Target, a SpoIIAA-like protein from Alphaproteobacteria: MFTETLKDHDDVIGIVCEGKLTEDDMERMHALLHERLALVDKPGLVVDLTGFDGYEDLSALREDMQMDTAHRNDFSRIAVVGDRKWMEWGTSLANALARSEMQWFDAGEAEAAKEWARHR

Starting binder, a nanobody: EVQLVESGGGLVQPGGSLRLSCAASGRTLGFYFVGWFRQAPGQEREFVALITPFDDRTDYSDSAKGRFTISRDNAKNTVYLQMNSLKPEDTGVYFCAAGFFITGRLDYWGQGTQVTVSS

Predicted complex (target, then binder):
């Protein structure tokens, strides 16, 4: 399941993931991002993984035969907020993230993640 | 923005092997689903293999199982497809595709690399 946060901001999109992401969650997320990216070019993205438990079904990705050329979805910066469950993964990628305009933040750093993602 | 560049295609005899590479720039693939797809002339694009972020879980089409292996090297920001026991039916353009793990789509696609399996 996911929930949109930061709805009162037009320069950053906030997403909280809880439990396993389902195919329906991914379809809803795609629709949300399509809507928001039609309004603002290259917003920041903050993804909170503190409640994230992976994904349940990947069938849609196997059958994704459409190149989404009408949706030029890119973000200026991507902040990933995680906790101890995902810390080893995030720490192992820290240098690659920094070179990629992506950054890992610990669970207590959500405001810093927002401010970092909003810089362009 | 992620840019994907495939390489490693070529002409090979039946029973031969090739290793395809999908090199990424712009973002680390460490948080991305990455898939391989192929398309022969006049045919629909078909799924070959997928690898997940976080736990590197892999999935294959029935035609690829047992012959192909997808793998990830985060230090090189590259995903590979090792193709063994190649058959003429494997001929086609092979595309790498990637999607950030929450978008529900493979938003980024490479230009493709040609694989030809012929006597």
């Amino acid at each position: 399941m996911f929930t949109e946060t930061l709805k009162d901001h037009d320069d950053v999109i906030g997403i909280v993931c809880e439990g396993k992401l389902t195919e329906d969650d991914m379809e809803r997320m795609h629709a949300l991002l399509h809507e928001r990216l039609a309004l603002v070019d290259k917003p920041g993205l903050v993804v909170d993984l503190t409640g994230f438990d992976g994904y349940e079904d990947l069938s849609a990705l196997r059958e994704d035969m459409q190149m989404d050329t009408a949706h030029r979805n890119d973000f200026s910066r991507i902040a990933v907020v995680g906790d101890r469950k995902w810390m080893e993964w995030g720490t192992s990628l820290a240098n690659a993230l920094a070179r990629s305009e992506m950054q890992w933040f610990d669970a207590g750093e959500a405001e810093a993640a927002k401010e970092w993602a909003r810089h362009r | 923005e992620v840019q994907l560049v495939e390489s490693g295609g070529g002409l090979v005899q039946p029973g031969g092997s090739l290793r395809l590479s999908c090199a990424a720039s712009g973002r680390t693939l460490g948080f991305y689903f990455v898939g391989w797809f192929r398309q022969a002339p006049g045919q629909e694009r078909e799924f070959v293999a997928l690898i997940t972020p976080f736990d590197d879980r892999t999935d294959y089409s029935d035609s690829a199982k047992g012959r192909f292996t997808i793998s990830r090297d985060n230090a090189k920001n590259t995903v590979y497809l090792q193709m063994n026991s190649l058959k003429p039916e494997d001929t086609g353009v092979y595309f790498c595709a990637a999607g950030f793990f929450i978008t529900g789509r493979l938003d980024y696609w490479g230009q493709g690399t040609q694989v030809t399996v012929s006597s």

The site is a hydrophobic patch of target strands and helices, including Val47, Ile78, Trp89 and Met102, bordered by polar residues such as Arg62, Asn73 and Asp74. All three binder loops, CDR1 to CDR3, reach it. Residues are numbered sequentially along each chain, not by an antibody scheme.

All structures and binding effects here are computed, and none has been tested experimentally. Each variant is built from and compared with the incumbent, the best design so far.

## Variant 1: positions 107 and 108

If we introduce leucine in place of both Asp107 and Tyr108, the model predicts much looser binding. Both original CDR3 residues hydrogen-bond to target Asn73, which leucine side chains cannot do. Binder Arg27 also loses its salt bridge to target Asp74. This polar rim seems a poor home for two greasy side chains, and the incumbent stays.

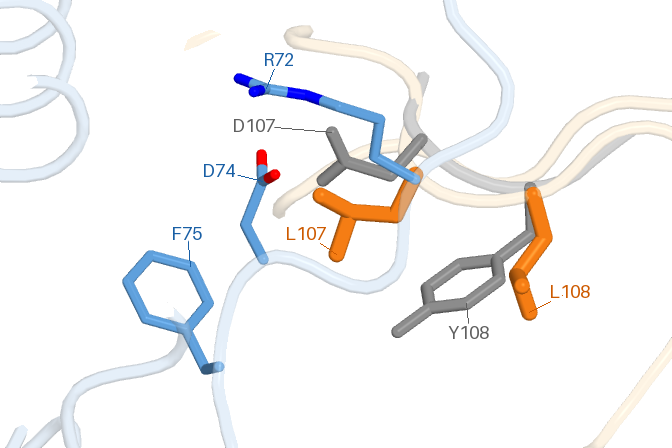
Leucines at 107 and 108 near target Arg72, Asp74 and Phe75, with the old binder overlaid on the new pose (old side chains gray, new orange, target blue). Here and below, any dashes link polar atoms that lie close in one sampled model; a bond that most other predictions lack is treated as absent in the text.

## Variant 2: position 52

In simulations, the variant with isoleucine in place of Thr52 binds about as favorably as the incumbent. Threonine rests against target Tyr55 and Leu58, while isoleucine keeps only Tyr55. Extra hydrophobicity appears to buy nothing, so threonine stays.

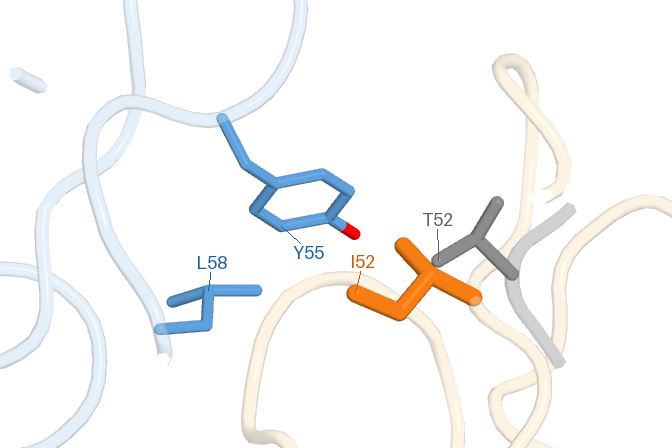
Isoleucine in place of Thr52, beside target Tyr55 and Leu58.

## Variant 3: position 102

Per the model, proline in place of Ile102 probably leaves recognition intact. This CDR3 position trades target Met29 and Val47 for Ile15, and binder Arg105 gains contacts as Arg27 loses its salt bridge. These shifts may cancel, and isoleucine is retained.

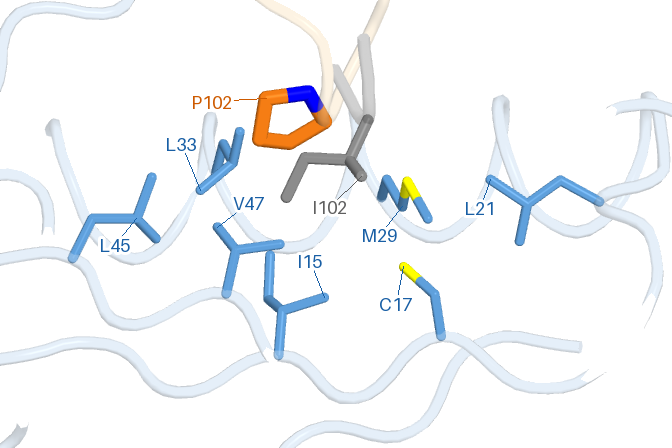
Proline in place of Ile102, among target Ile15, Met29 and Val47.

## Variant 4: positions 30, 100 and 107

Introducing lysine in place of Gly30, proline in place of Phe100 and valine in place of Asp107 sharply decreases predicted affinity. No reliable pose emerges, so the new contacts are unknown. Losing the ring that lies against target Leu45, Val47 and Ile78 is one plausible cause, but none is isolated. We keep the incumbent.

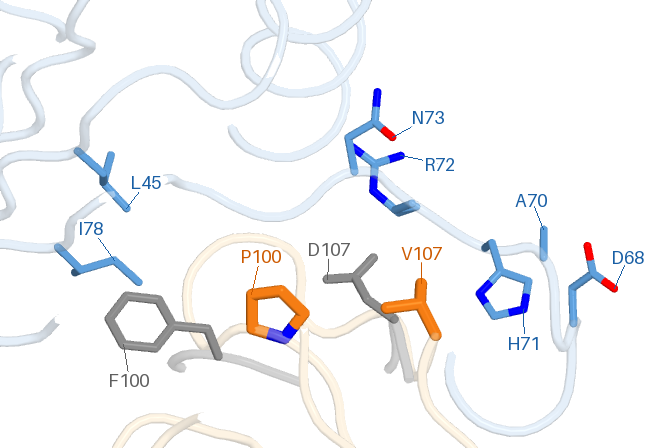
Proline at 100 and valine at 107, with target Leu45, Asn73 and Ile78.

## Variant 5: positions 26 and 101

With tyrosine in place of Gly26 and valine in place of Phe101, we expect tighter binding. Tyr26 only grazes the target. Valine gives up the ring's contacts with target Val47 and Leu49, keeps Phe52, and adds packing and a backbone hydrogen bond to Tyr55. A smaller side chain may let CDR3 settle better, though either substitution could be responsible. Both enter the incumbent.

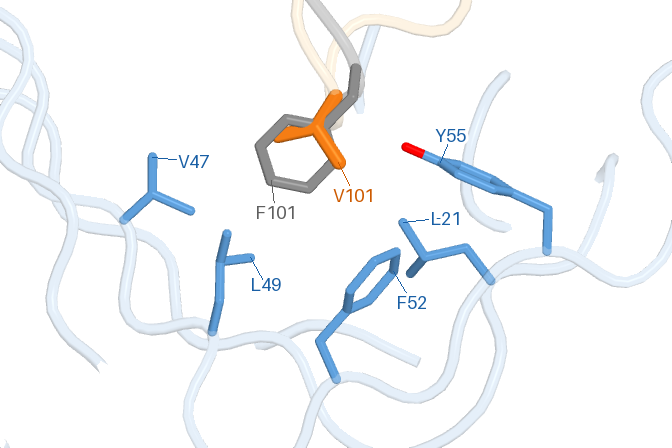
Valine in place of Phe101, near target Val47, Leu49, Phe52 and Tyr55.

## Variant 6: positions 26, 27 and 56

The simulated variant with lysine in place of Tyr26, proline in place of Arg27 and tyrosine in place of Asp56 binds far less favorably. Arginine hydrogen-bonds to the target backbone, lies along Ile78 and Met102, and pairs with Glu101, whereas proline touches only Ala96. Binder Lys26 takes over the salt bridge, apparently without compensating, and position 56 makes no lasting contact either way. The variant is dropped.

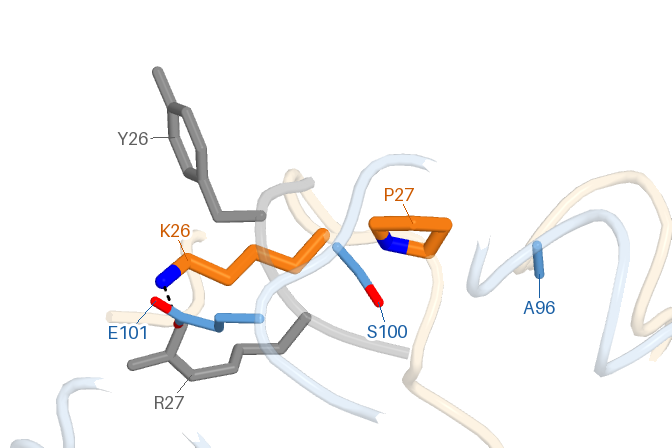
Lysine at 26 and proline at 27 near target Ala96, Ser100 and Glu101, with the old binder overlaid on the new pose.

## Variant 7: positions 28 and 100

According to the model, leucine in place of both Thr28 and Phe100 probably impairs recognition severely. The complex is too uncertain to read. Thr28 makes little contact in the incumbent, so suspicion falls on losing Phe100, whose broad ring may fill the hydrophobic patch better than leucine or proline. Neither substitution is kept.

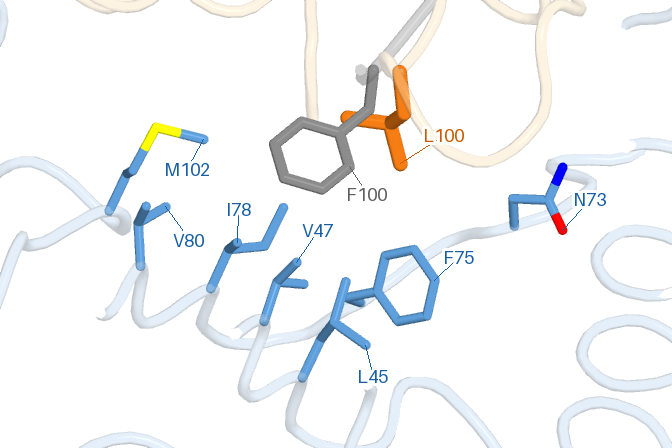
Leucine in place of Phe100, laid onto the earlier pose among target Leu45, Val47, Ile78 and Met102.

## Variant 8: positions 31, 50 and 57

Introducing valine in place of Phe31, glycine in place of Leu50 and asparagine in place of Arg57 greatly lowers computed affinity. No trustworthy pose is found. In the incumbent, Phe31 nestles among target Val80, Trp89, Leu93 and Met102, and Leu50 meets target Leu61. Shrinking both could leave gaps, so the incumbent stands.

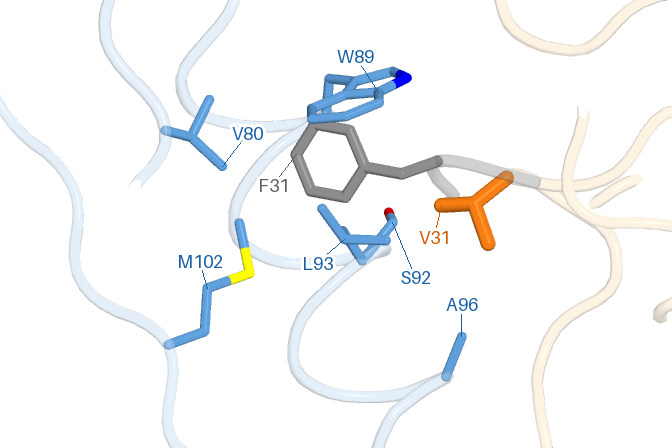
Valine in place of Phe31, with target Val80, Trp89, Leu93 and Met102.

## Variant 9: position 33

If we put asparagine in place of Phe33, the prediction is tighter binding. This CDR1 residue still touches target Tyr55 and Leu61, exchanges Leu58 for Met65, and now hydrogen-bonds to Tyr55. A small amide can satisfy a polar partner that a phenyl ring cannot, which may explain the gain from this single substitution. Asn33 is carried forward.

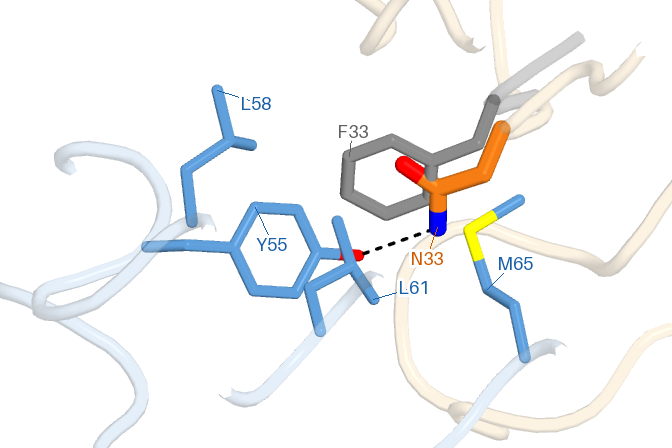
Asparagine in place of Phe33, beside target Tyr55, Leu58, Leu61 and Met65.

## Variant 10: position 52

In simulations, methionine in place of Thr52 binds as well as the incumbent. The longer chain reaches target Leu58 as well as Tyr55, but binder Leu50 loses contact with target Arg62 and Met65. Packing seems merely redistributed, so threonine remains.

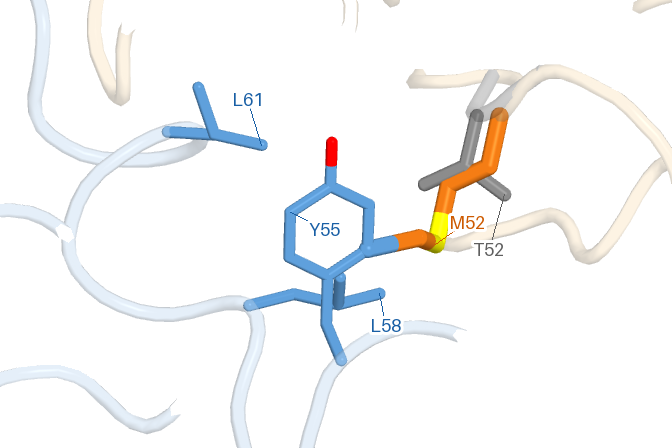
Methionine in place of Thr52, near target Tyr55, Leu58 and Leu61.

## Variant 11: positions 54, 101 and 107

Per the model, leucine in place of Phe54, phenylalanine in place of Val101 and glycine in place of Asp107 probably impair recognition. Leucine keeps target Phe52 and Trp86 but misses Leu49 and Trp89. The restored ring at 101 regains target Val47 but loses the backbone bond to Tyr55, while glycine forfeits the bonds to target Asn73. The cost cannot be apportioned, and all three are discarded.

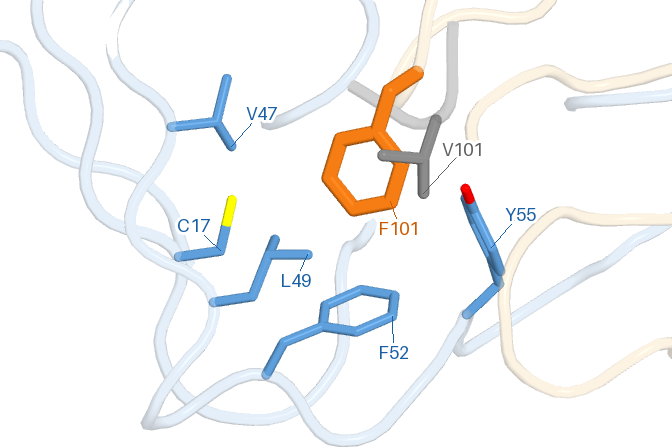
Phenylalanine in place of Val101, among target Val47, Leu49, Phe52 and Tyr55.

## Variant 12: positions 26, 33 and 107

Introducing glycine in place of Tyr26, phenylalanine in place of Asn33 and glycine in place of Asp107 sharply reduces predicted affinity. Each position loses hydrogen bonding, to target Glu101, Tyr55 and Asn73 respectively. Phenylalanine touches the same neighbors as asparagine, which suggests that polarity matters more than bulk there. The incumbent holds.

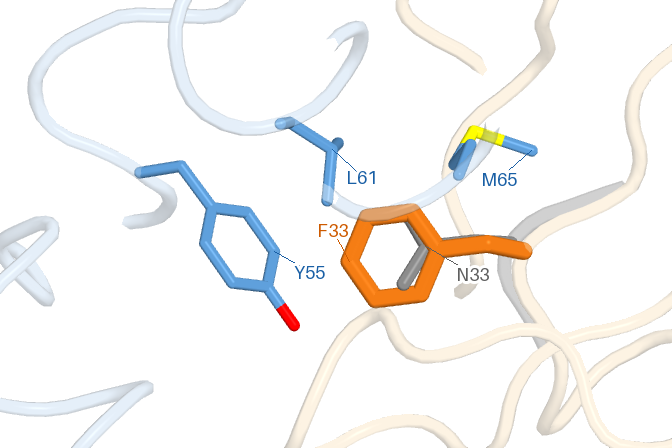
Phenylalanine in place of Asn33, beside target Tyr55, Leu61 and Met65.

## Variant 13: position 54

With tyrosine in place of Phe54, we expect steady binding. The CDR2 ring stays against target Trp86 and Trp89 but leaves Leu49 and Phe52. Its added hydroxyl finds no hydrogen-bond partner on the target, and the substitution is not adopted.

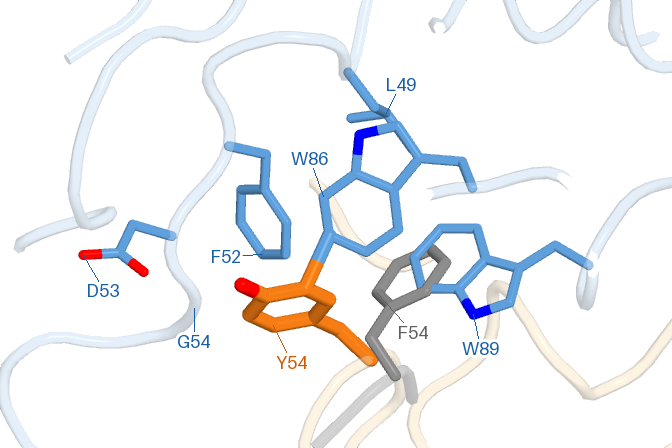
Tyrosine in place of Phe54, near target Leu49, Phe52, Trp86 and Trp89.

## Variant 14: positions 52 and 54

In the modeled complex, the variant with phenylalanine in place of Thr52 and tyrosine in place of Phe54 binds far less favorably. The pose shifts: position 52 moves from target Tyr55 to Leu58, and Tyr54 leaves both target tryptophans. Since tyrosine alone is tolerated, the rigid ring at 52, or the pairing, probably crowds the interface. We set it aside.

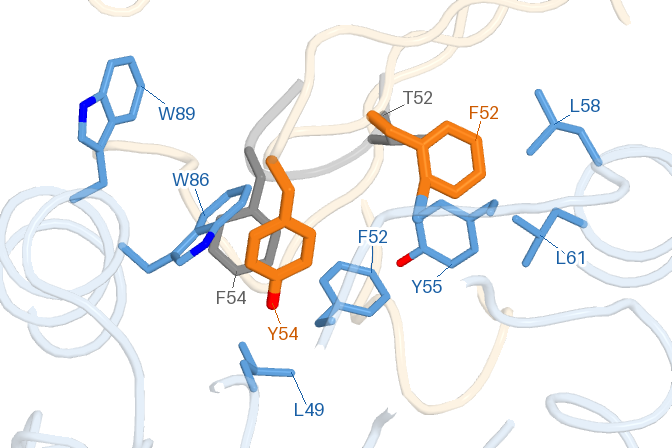
Phenylalanine at 52 and tyrosine at 54, with target Phe52, Tyr55, Leu58 and Trp89.

## Variant 15: positions 58, 59 and 108

The model suggests that phenylalanine in place of Thr58, asparagine in place of Asp59 and glutamine in place of Tyr108 severely impair recognition. It cannot place this binder with confidence. Neutral asparagine cannot keep the salt bridge to target Arg62, and glutamine may not reproduce tyrosine's bonds to target Asn73 and Asp74. The incumbent is unchanged.

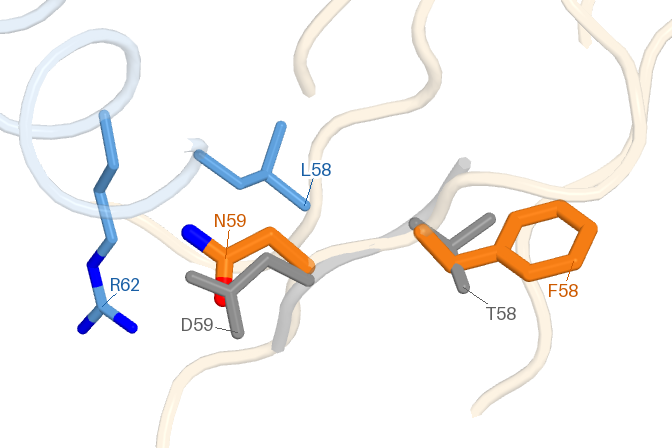
Phenylalanine at 58 and asparagine at 59, laid onto the earlier pose near target Leu58 and Arg62.

## Variant 16: positions 33 and 108

Introducing isoleucine in place of Asn33 and phenylalanine in place of Tyr108 decreases computed affinity. Isoleucine preserves the packing but not the hydrogen bond to target Tyr55. Phenylalanine, lacking a hydroxyl, only brushes target Asn73, and the bonds to it and Asp74 disappear. Either loss could contribute, and neither substitution is kept.

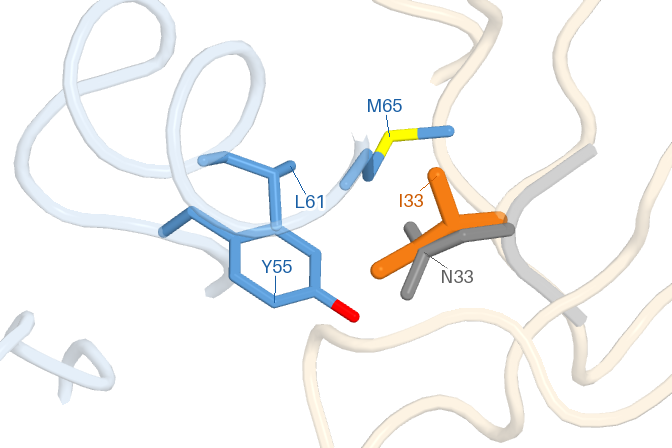
Isoleucine in place of Asn33, beside target Tyr55, Leu61 and Met65.

## Variant 17: positions 28, 54 and 107

If we introduce serine in place of Thr28, leucine in place of Phe54 and glutamine in place of Asp107, the model predicts tighter binding. Serine still touches target Leu93, and leucine keeps target Phe52, Trp86 and Trp89. Glutamine loses the bonds to target Asn73 but removes a negative charge from a rim bearing Asp68 and Asp74. That might help, although the contacts do not clearly explain the gain. All three are adopted.

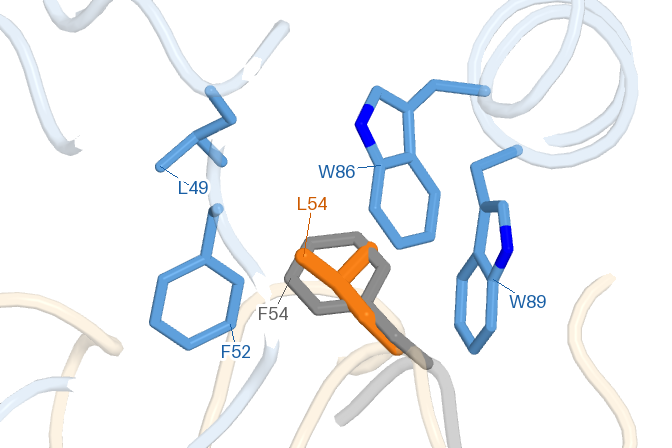
Leucine in place of Phe54, near target Leu49, Phe52, Trp86 and Trp89.

## What this target wants

The best design overall carries Tyr26, Ser28, Asn33, Leu54, Val101 and Gln107. It has a confidently modeled interface and is predicted to bind far better than the start.

Final sequence: EVQLVESGGGLVQPGGSLRLSCAASYRSLGFYNVGWFRQAPGQEREFVALITPLDDRTDYSDSAKGRFTISRDNAKNTVYLQMNSLKPEDTGVYFCAAGFVITGRLQYWGQGTQVTVSS

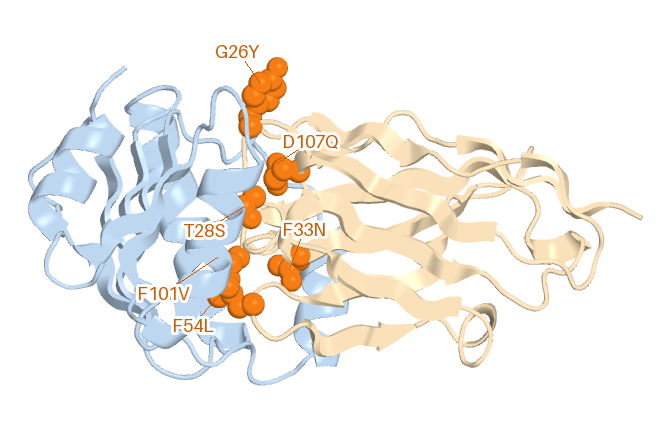
The final complex, with the target pale blue, the binder pale orange and side chains that differ from the start as orange spheres.

The predictions favor large aromatic rings at binder positions 31 and 100 for the hydrophobic patch, with more compact hydrophobes sufficing at 54 and 101. Around target Tyr55, they favor hydrogen bonds from the binder's Asn33 and the backbone of Val101.

At the rim, they favor keeping Arg27 for target Asp74 and Glu101, Asp59 for target Arg62, and Tyr108 for target Asp74. Position 107 fares best with a polar side chain, while glycine, valine and leucine appear there only in poorer variants.

Avoid shrinking the aromatic anchors, stripping polar groups from the rim, or pairing rings at 52 and 54. Apart from the preference for Asn33, these lessons rest on combined substitutions, so each position's share remains an inference.